# Mutating a nanobody against glucose-6-phosphate dehydrogenase

The target is glucose-6-phosphate dehydrogenase from Micrococcaceae.

Target sequence: MLLDNDVFREFDRMVKQAFNGSPGFDRAHLMPMDAWKDEQGFHAELEIPGIDPDAVELSVERNVLKIRATRPEQATDDQLLVRERAWGAFGRDLILSDHLDVDNIHAHYEDGLLRLDIPITEKSKPKRIAITKGNRSKELTS

Starting nanobody, numbered sequentially: DVQLQASGGGSVQAGGSLRLSCVASQNIFSTYKVGWYRQVPGSQRERVALIFNGIKIYAGSVEGRFTISRDNAKNSIYLQMNNLKPEDSAVYYCRAMGSGDYWGQGTQVTVSS

In silico complex, binder last:
Amino acid sequence: MLLDNDVFREFDRMVKQAFNGSPGFDRAHLMPMDAWKDEQGFHAELEIPGIDPDAVELSVERNVLKIRATRPEQATDDQLLVRERAWGAFGRDLILSDHLDVDNIHAHYEDGLLRLDIPITEKSKPKRIAITKGNRSKELTS
Amino acid sequence: DVQLQASGGGSVQAGGSLRLSCVASQNIFSTYKVGWYRQVPGSQRERVALIFNGIKIYAGSVEGRFTISRDNAKNSIYLQMNNLKPEDSAVYYCRAMGSGDYWGQGTQVTVSS
């Protein structure tokens, strides 16, 4: 078996939730998302072009990550000839594995993409000799 | 040396609102990871709200009720706390993390039922 059953089962739940959308958001207000996992943890990229990073909000309670973003309505709304871009509130909800270190979520918005990286908890990693690498706690705050 | 000064705490009835302020002695809030933590006696400090790379991160227990904001011109961050509950009672600390790690002295918030 390449992966532990518990890790595989939890990843399957995350994928199902991500693909089925989120409560309260229609298809036009979902952020298209790619997600994957590797030895470092869970990763996602969400498309939300044309917003300020301050318009992105994350919240975490237990094992649920709520991702929210807002695109403002066009300033010249009454002068628009065509309005095809969705605006307002966008969102997705992800169910996080207990193996993920939610206190060290790394988030970065650039070029219309929100990148999320959520590391595996130290307790959930395979036993490793490289515990002397030393960068995790000084650069990441808990 | 950077100093953080937190203020705005007080006593309020459940359902009320308070606004916390934190002022830095130097202009660090534009580049540092900054936010608010809270502590009930006998417990560890818990993250309440954080701004990192411009992105706001909230504890789920305060989502939708608390709003963090930043005013770089005033070297300040704020925490608007609405619909306060008794479990929000704590000492609130501001923190700035970058090349250094700085804490404010804390401000007491007490919410009575």

All structures and all gains or losses in binding described here are computed estimates, not measurements.

## Gly54 to Thr

The starting binder cannot be placed reliably on the target, so its CDR2 residue Gly54 has no known partners. With Gly54 to Thr, predicted binding weakens. The mutant's placement is also uncertain, leaving no contacts to explain why.

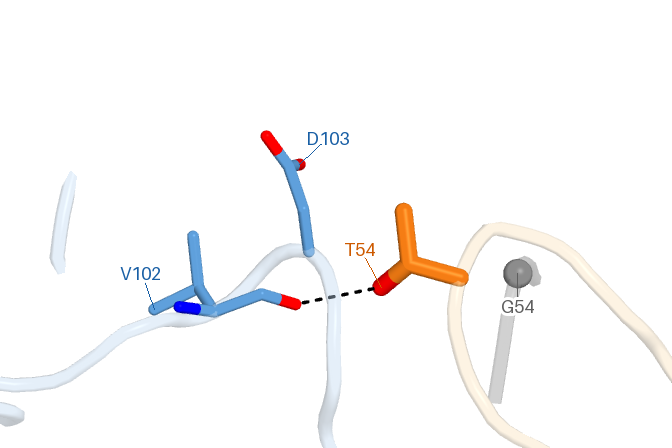
Gly54 to Thr near target Val102 and Asp103, with the old binder overlaid on the new pose (old residue gray, new orange, target blue). Only one of the repeated predictions is pictured each time, with dashes for its possible hydrogen bonds; the text goes by what most predictions agree on, which may be fewer bonds.

## Gly54 to Ala and Ser99 to Asp

Neither Gly54 nor Ser99, in CDR3, has defined contacts. This pair is predicted to reduce affinity. The pose remains unresolved, and the starting design stays the current lead.

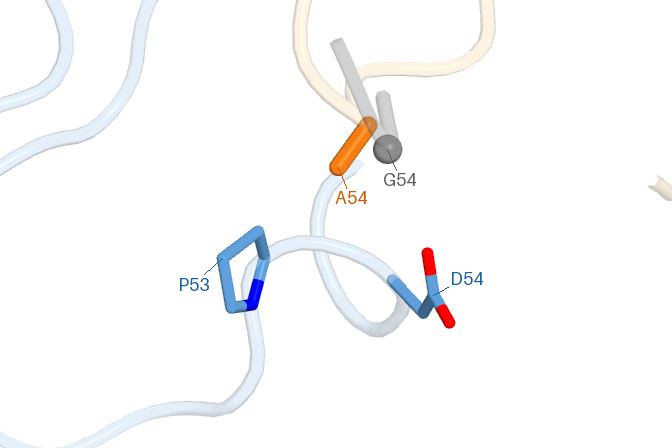
Gly54 to Ala, with target Pro53 and Asp54.

## Gly54 to Leu and Arg95 to Leu

Like Gly54, Arg95 in CDR3 has no established partner. Our calculations indicate that two leucines here disfavor complex formation. No trustworthy pose emerges to suggest a cause.

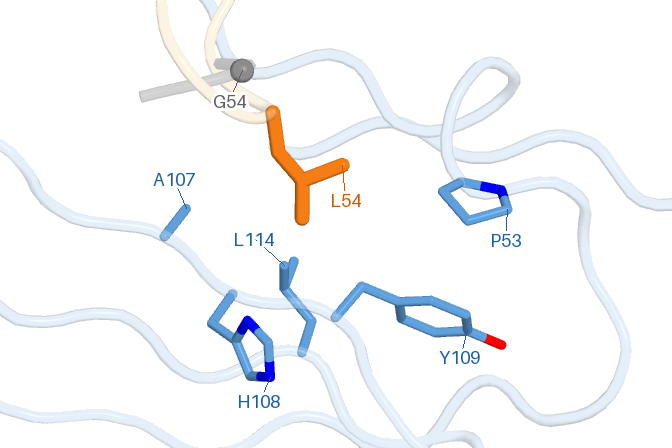
Gly54 to Leu near target Pro53, Ala107 and His108, with the old binder overlaid on the new pose.

## Thr31 to Glu and Tyr58 to Trp

Thr31 lies in CDR1 and Tyr58 in CDR2, both without assignable contacts. This mutant is predicted to be the stronger binder and becomes the current lead.

A defined pose appears. Trp58 hydrogen bonds to target Glu57 and rests against Glu57 and Ser59, while its backbone pairs with target Leu58 and Val60, as at the edge of a β-sheet. Glu31 makes no consistent contact, so the broad indole ring is the likelier contributor, though the mutations are not tested separately.

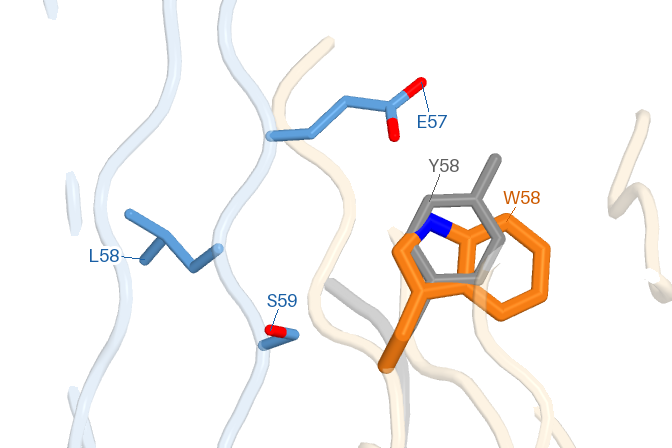
Tyr58 to Trp, with target Glu57, Leu58 and Ser59.

## Gly54 to Ala and Trp58 to Tyr

Gly54 grazes target Pro53 and Asp54, and Trp58 lies along the target strand at Glu57. Together, these changes sharply decrease the binder's predicted affinity. The pose dissolves even though Glu31 remains. That fits a need for tryptophan, but Ala54 may also be responsible.

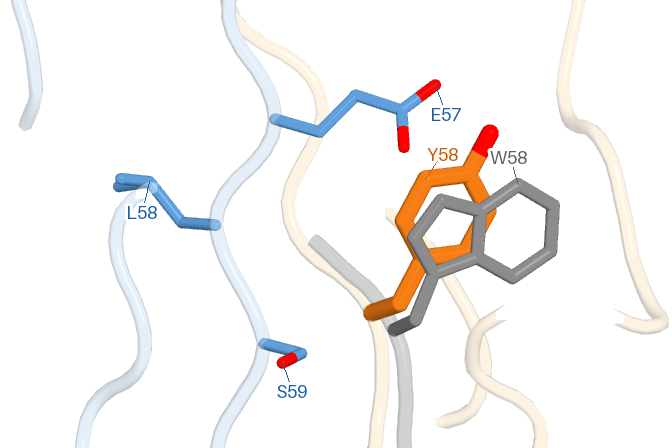
Trp58 to Tyr, with target Glu57, Leu58 and Ser59.

## Ile55 to Tyr

Ile55 in CDR2 nestles among target Val56, Leu58, Ala107 and His108. With tyrosine there, modelled binding weakens greatly. The binder no longer docks reliably, probably because this largely nonpolar site between strands cannot fit a long ring with a polar tip.

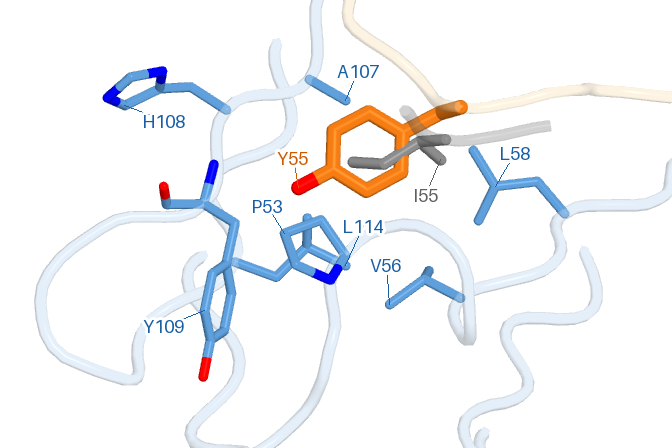
Ile55 to Tyr, with target Val56, Leu58, Ala107 and His108.

## Asn53 to Gln and Lys56 to Leu

In CDR2, Asn53 hydrogen bonds to the backbone of target Ala107, and Lys56 pairs backbone to backbone with target Leu58. The prediction for this pair is strongly affinity-reducing. The mutant has no dependable pose. Glutamine may overreach its partner, or leucine may suit the acidic surroundings poorly.

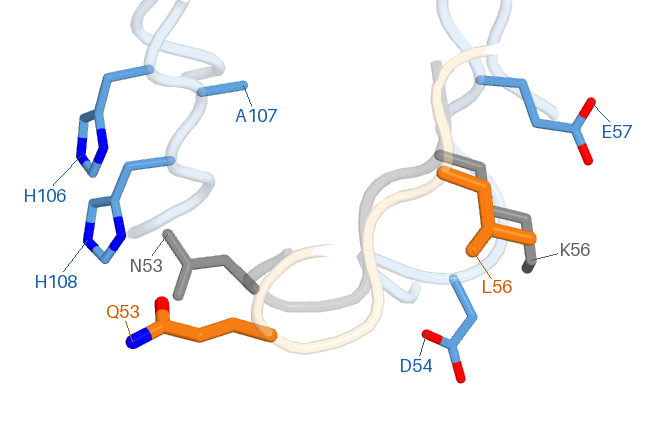
Asn53 to Gln and Lys56 to Leu, overlaid on the earlier pose near target Glu57 and Ala107.

## Gly54 to Leu

Gly54 only brushes target Pro53 and Asp54. Our calculations indicate that leucine alone strongly disfavors the complex. The defined pose is lost. Glycine may permit a tight CDR2 turn or leave necessary clearance, and either would fit the setbacks with alanine and threonine.

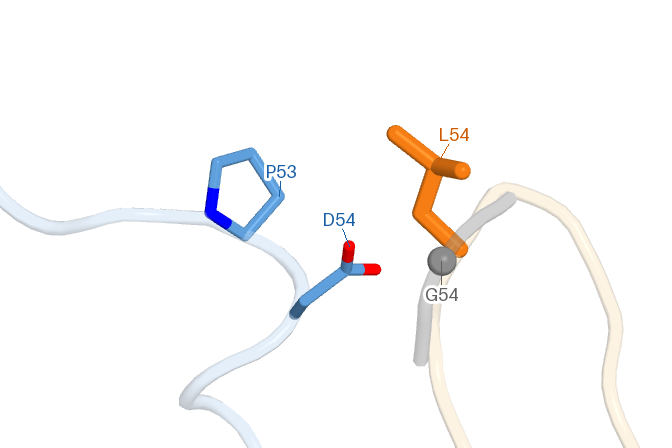
Gly54 to Leu, with target Pro53 and Asp54.

## Leu50 to His and Lys56 to Trp

Leu50 in CDR2 has no persistent target contact, while Lys56 pairs with the backbone of target Leu58. This mutant is expected to bind far more weakly than the current lead. It cannot be placed with confidence, so the cause is unclear, though a lysine near target Glu57 has again been removed.

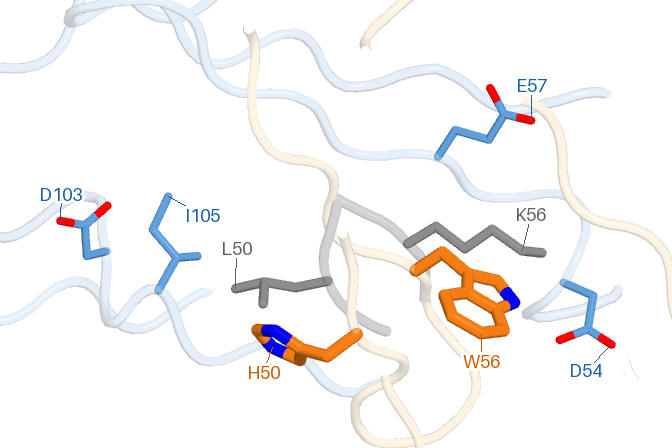
Leu50 to His and Lys56 to Trp, with target Asp54, Glu57, Asp103 and Ile105.

## Phe52 to Glu

Phe52 in CDR2 leans against target His106 and Ala107. This change greatly increases predicted affinity, and the mutant becomes the current lead.

Glu52 keeps contact with His106 and hydrogen bonds to both that histidine and the Ala107 backbone. Nearby, binder Asn53 now meets target His108, while binder Lys56 gains backbone pairing with target Val56 and contact with Glu57. A salt bridge from binder Arg47 to target Asp103 is lost. Glutamate apparently satisfies polar groups that a phenyl ring can only cover, seating the whole loop better.

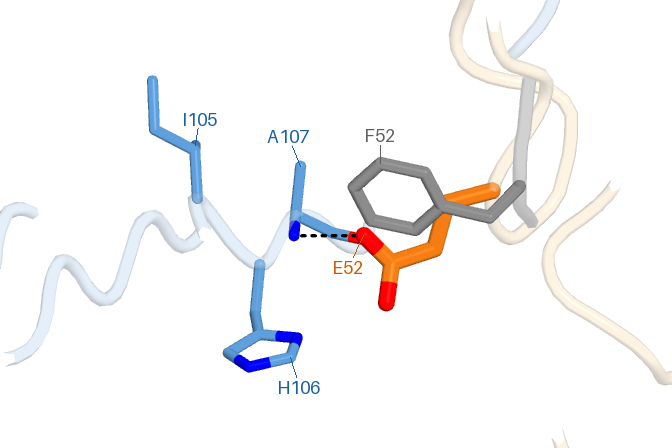
Phe52 to Glu, with target Ile105, His106 and Ala107.

## Asn53 to Arg and Lys56 to Ala

Asn53 engages target Ala107 and His108. Lys56 pairs with target Val56 and Leu58 and lies against Glu57. With both replaced, predicted binding falls steeply.

Arg53 hydrogen bonds to His108 but abandons the Ala107 backbone, and Ala56 keeps only the Leu58 pairing. Binder Glu52 and Trp58 also lose their hydrogen bonds to target Ala107 and Glu57, respectively, suggesting that these loop contacts depend on one another.

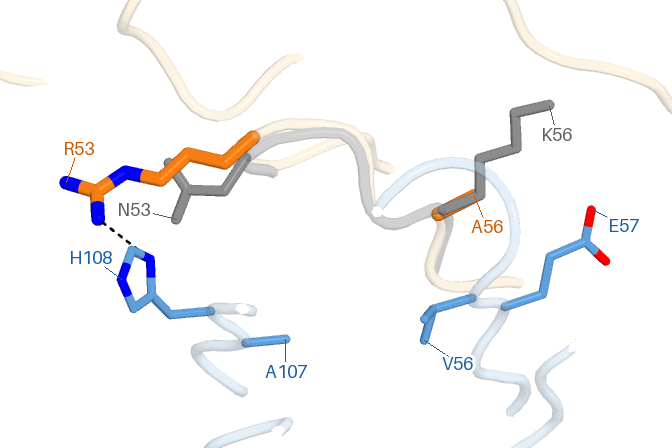
Asn53 to Arg and Lys56 to Ala, with target Val56, Glu57, Ala107 and His108.

## Ile55 to Val and Ala59 to Tyr

Ile55 occupies the site between the target strands, while Ala59, ending CDR2, skims target Ser59 and Val60. The pair is computed to reduce affinity.

Val55 no longer reaches target His108. Tyr59 meets target Asp103, and binder Arg47 loses its hydrogen bond to the target Val102 backbone. Valine may underfill the site, or tyrosine may displace Arg47.

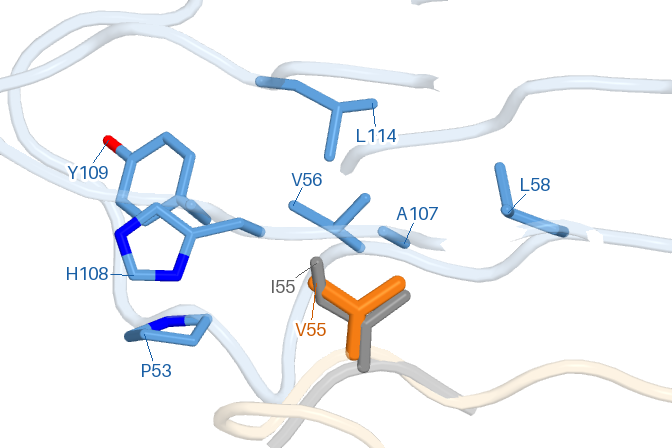
Ile55 to Val, with target Val56, Leu58, Ala107 and His108.

## Lys33 to Arg and Ala59 to Gly

Lys33 in CDR1 hydrogen bonds to the backbone of target Ile105, and Ala59 sits lightly against target Ser59 and Val60. Our calculations indicate that these mutations favor complex formation, and both enter the current lead.

Arg33 keeps the hydrogen bond and adds contact with target His106. Gly59 just grazes Val60, and binder Glu63 loses a hydrogen bond to target Ser59. Arginine's flat guanidinium group may suit the histidine, but glycine could contribute too.

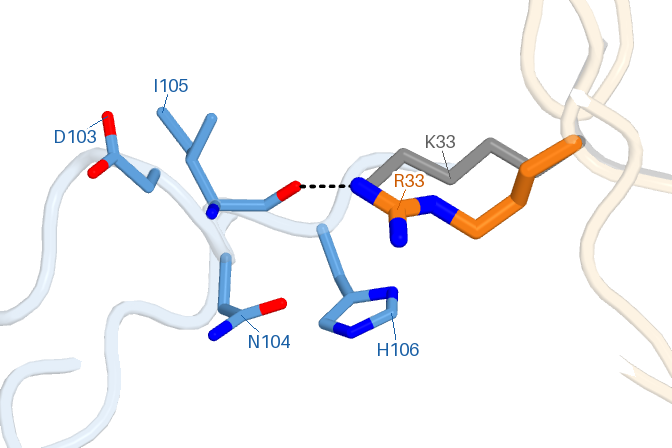
Lys33 to Arg, with target Ile105 and His106.

## Glu52 to Leu and Gly59 to Asp

Glu52 hydrogen bonds to target His106 and Ala107, whereas Gly59 hardly meets target Val60. This mutant is predicted to be much the weaker binder.

Leu52 makes only glancing contact with target Ile105 and Ala107, and Asp59 adds little. Binder Arg33 leaves His106, and binder Trp58 loses its bond to target Glu57. The returning salt bridge between binder Arg47 and target Asp103 does not compensate. As with phenylalanine, a nonpolar residue 52 seems a poor match, although Asp59 may share the blame.

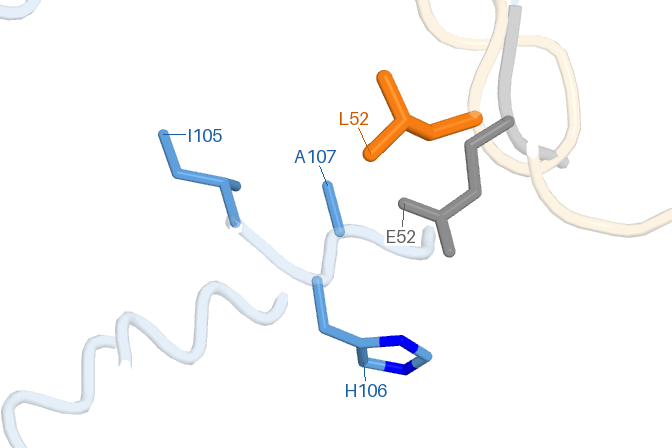
Glu52 to Leu, with target Ile105, His106 and Ala107.

## Gly54 to Leu and Ile57 to Leu

Gly54 skirts target Pro53 and Asp54, while Ile57 in CDR2 contacts target Leu58 and Ile105. These changes greatly decrease predicted affinity.

Leu57 keeps the same partners and Leu54 presses more closely on Pro53 and Asp54, so the contacts do not explain the loss. Leu54 is the main suspect, given its earlier effect alone.

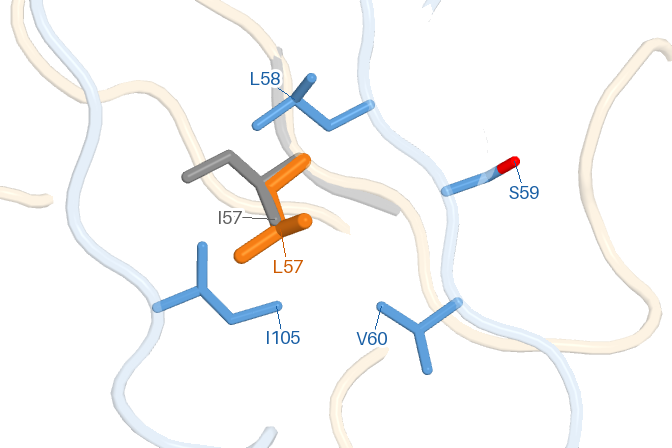
Ile57 to Leu, with target Leu58 and Ile105.

## Lys56 to Arg and Ile57 to Thr

Lys56 runs along target Val56, Glu57 and Leu58, and Ile57 bridges target Leu58 and Ile105. With these mutations, modelled binding weakens.

Arg56 gains a salt bridge to Glu57 and a hydrogen bond to the target Asp54 backbone, but loses the Val56 pairing. The smaller, more polar Thr57 loses Ile105. The new polar bonds apparently fail to repay the lost pairing and hydrophobic contact.

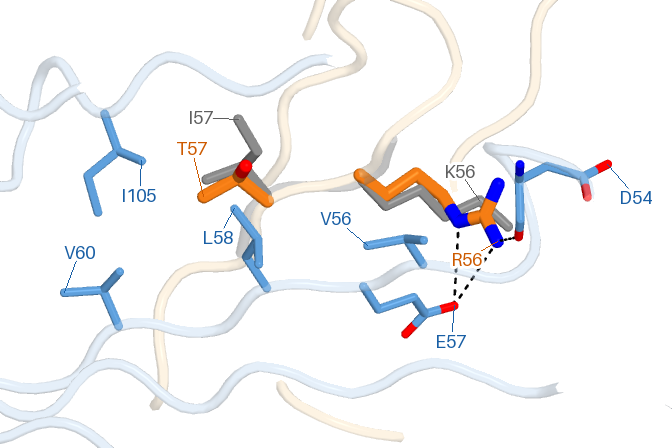
Lys56 to Arg and Ile57 to Thr, with target Asp54, Val56, Glu57, Leu58 and Ile105.

## What the predictions favor

The best design carries Thr31 to Glu, Lys33 to Arg, Phe52 to Glu, Tyr58 to Trp and Ala59 to Gly. It has a confidently modelled interface and is predicted to bind far better than the start.

Final sequence: DVQLQASGGGSVQAGGSLRLSCVASQNIFSEYRVGWYRQVPGSQRERVALIENGIKIWGGSVEGRFTISRDNAKNSIYLQMNNLKPEDSAVYYCRAMGSGDYWGQGTQVTVSS

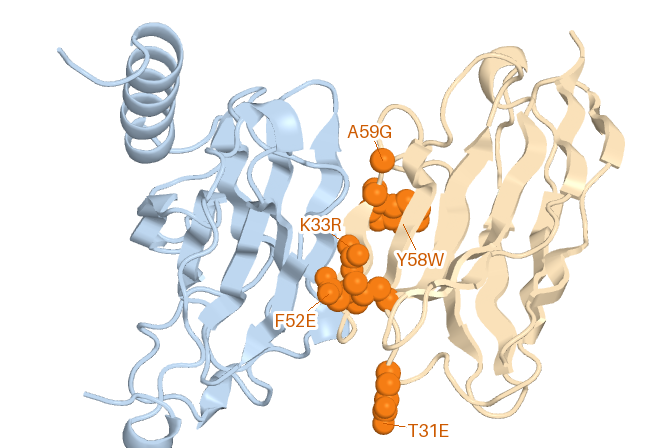
The final complex, with the target pale blue, the binder pale orange and mutated side chains as orange spheres.

The predictions favor a binder that extends the target's sheet, with binder Lys56, Trp58 and framework Gly60 pairing along the target backbone from Val56 to Val60. Tryptophan at 58 also supplies a broad ring and a hydrogen bond to target Glu57. Isoleucines at binder 55 and 57 provide medium-sized hydrophobic side chains beside target Leu58.

The target stretch from Val102 to His108 calls for polar partners: binder Arg33, Arg47, Asn53 and especially Glu52, the only gain traced to a single mutation.

The models argue against replacing binder Gly54 or putting tyrosine at 55. With less certainty, because the mutations come in pairs, they also discourage longer side chains at 53, replacing Lys56, shrinking either isoleucine, and bulk or negative charge at 59. Above all, avoid returning binder position 52 to a nonpolar side chain that cannot hydrogen bond to target His106 and Ala107.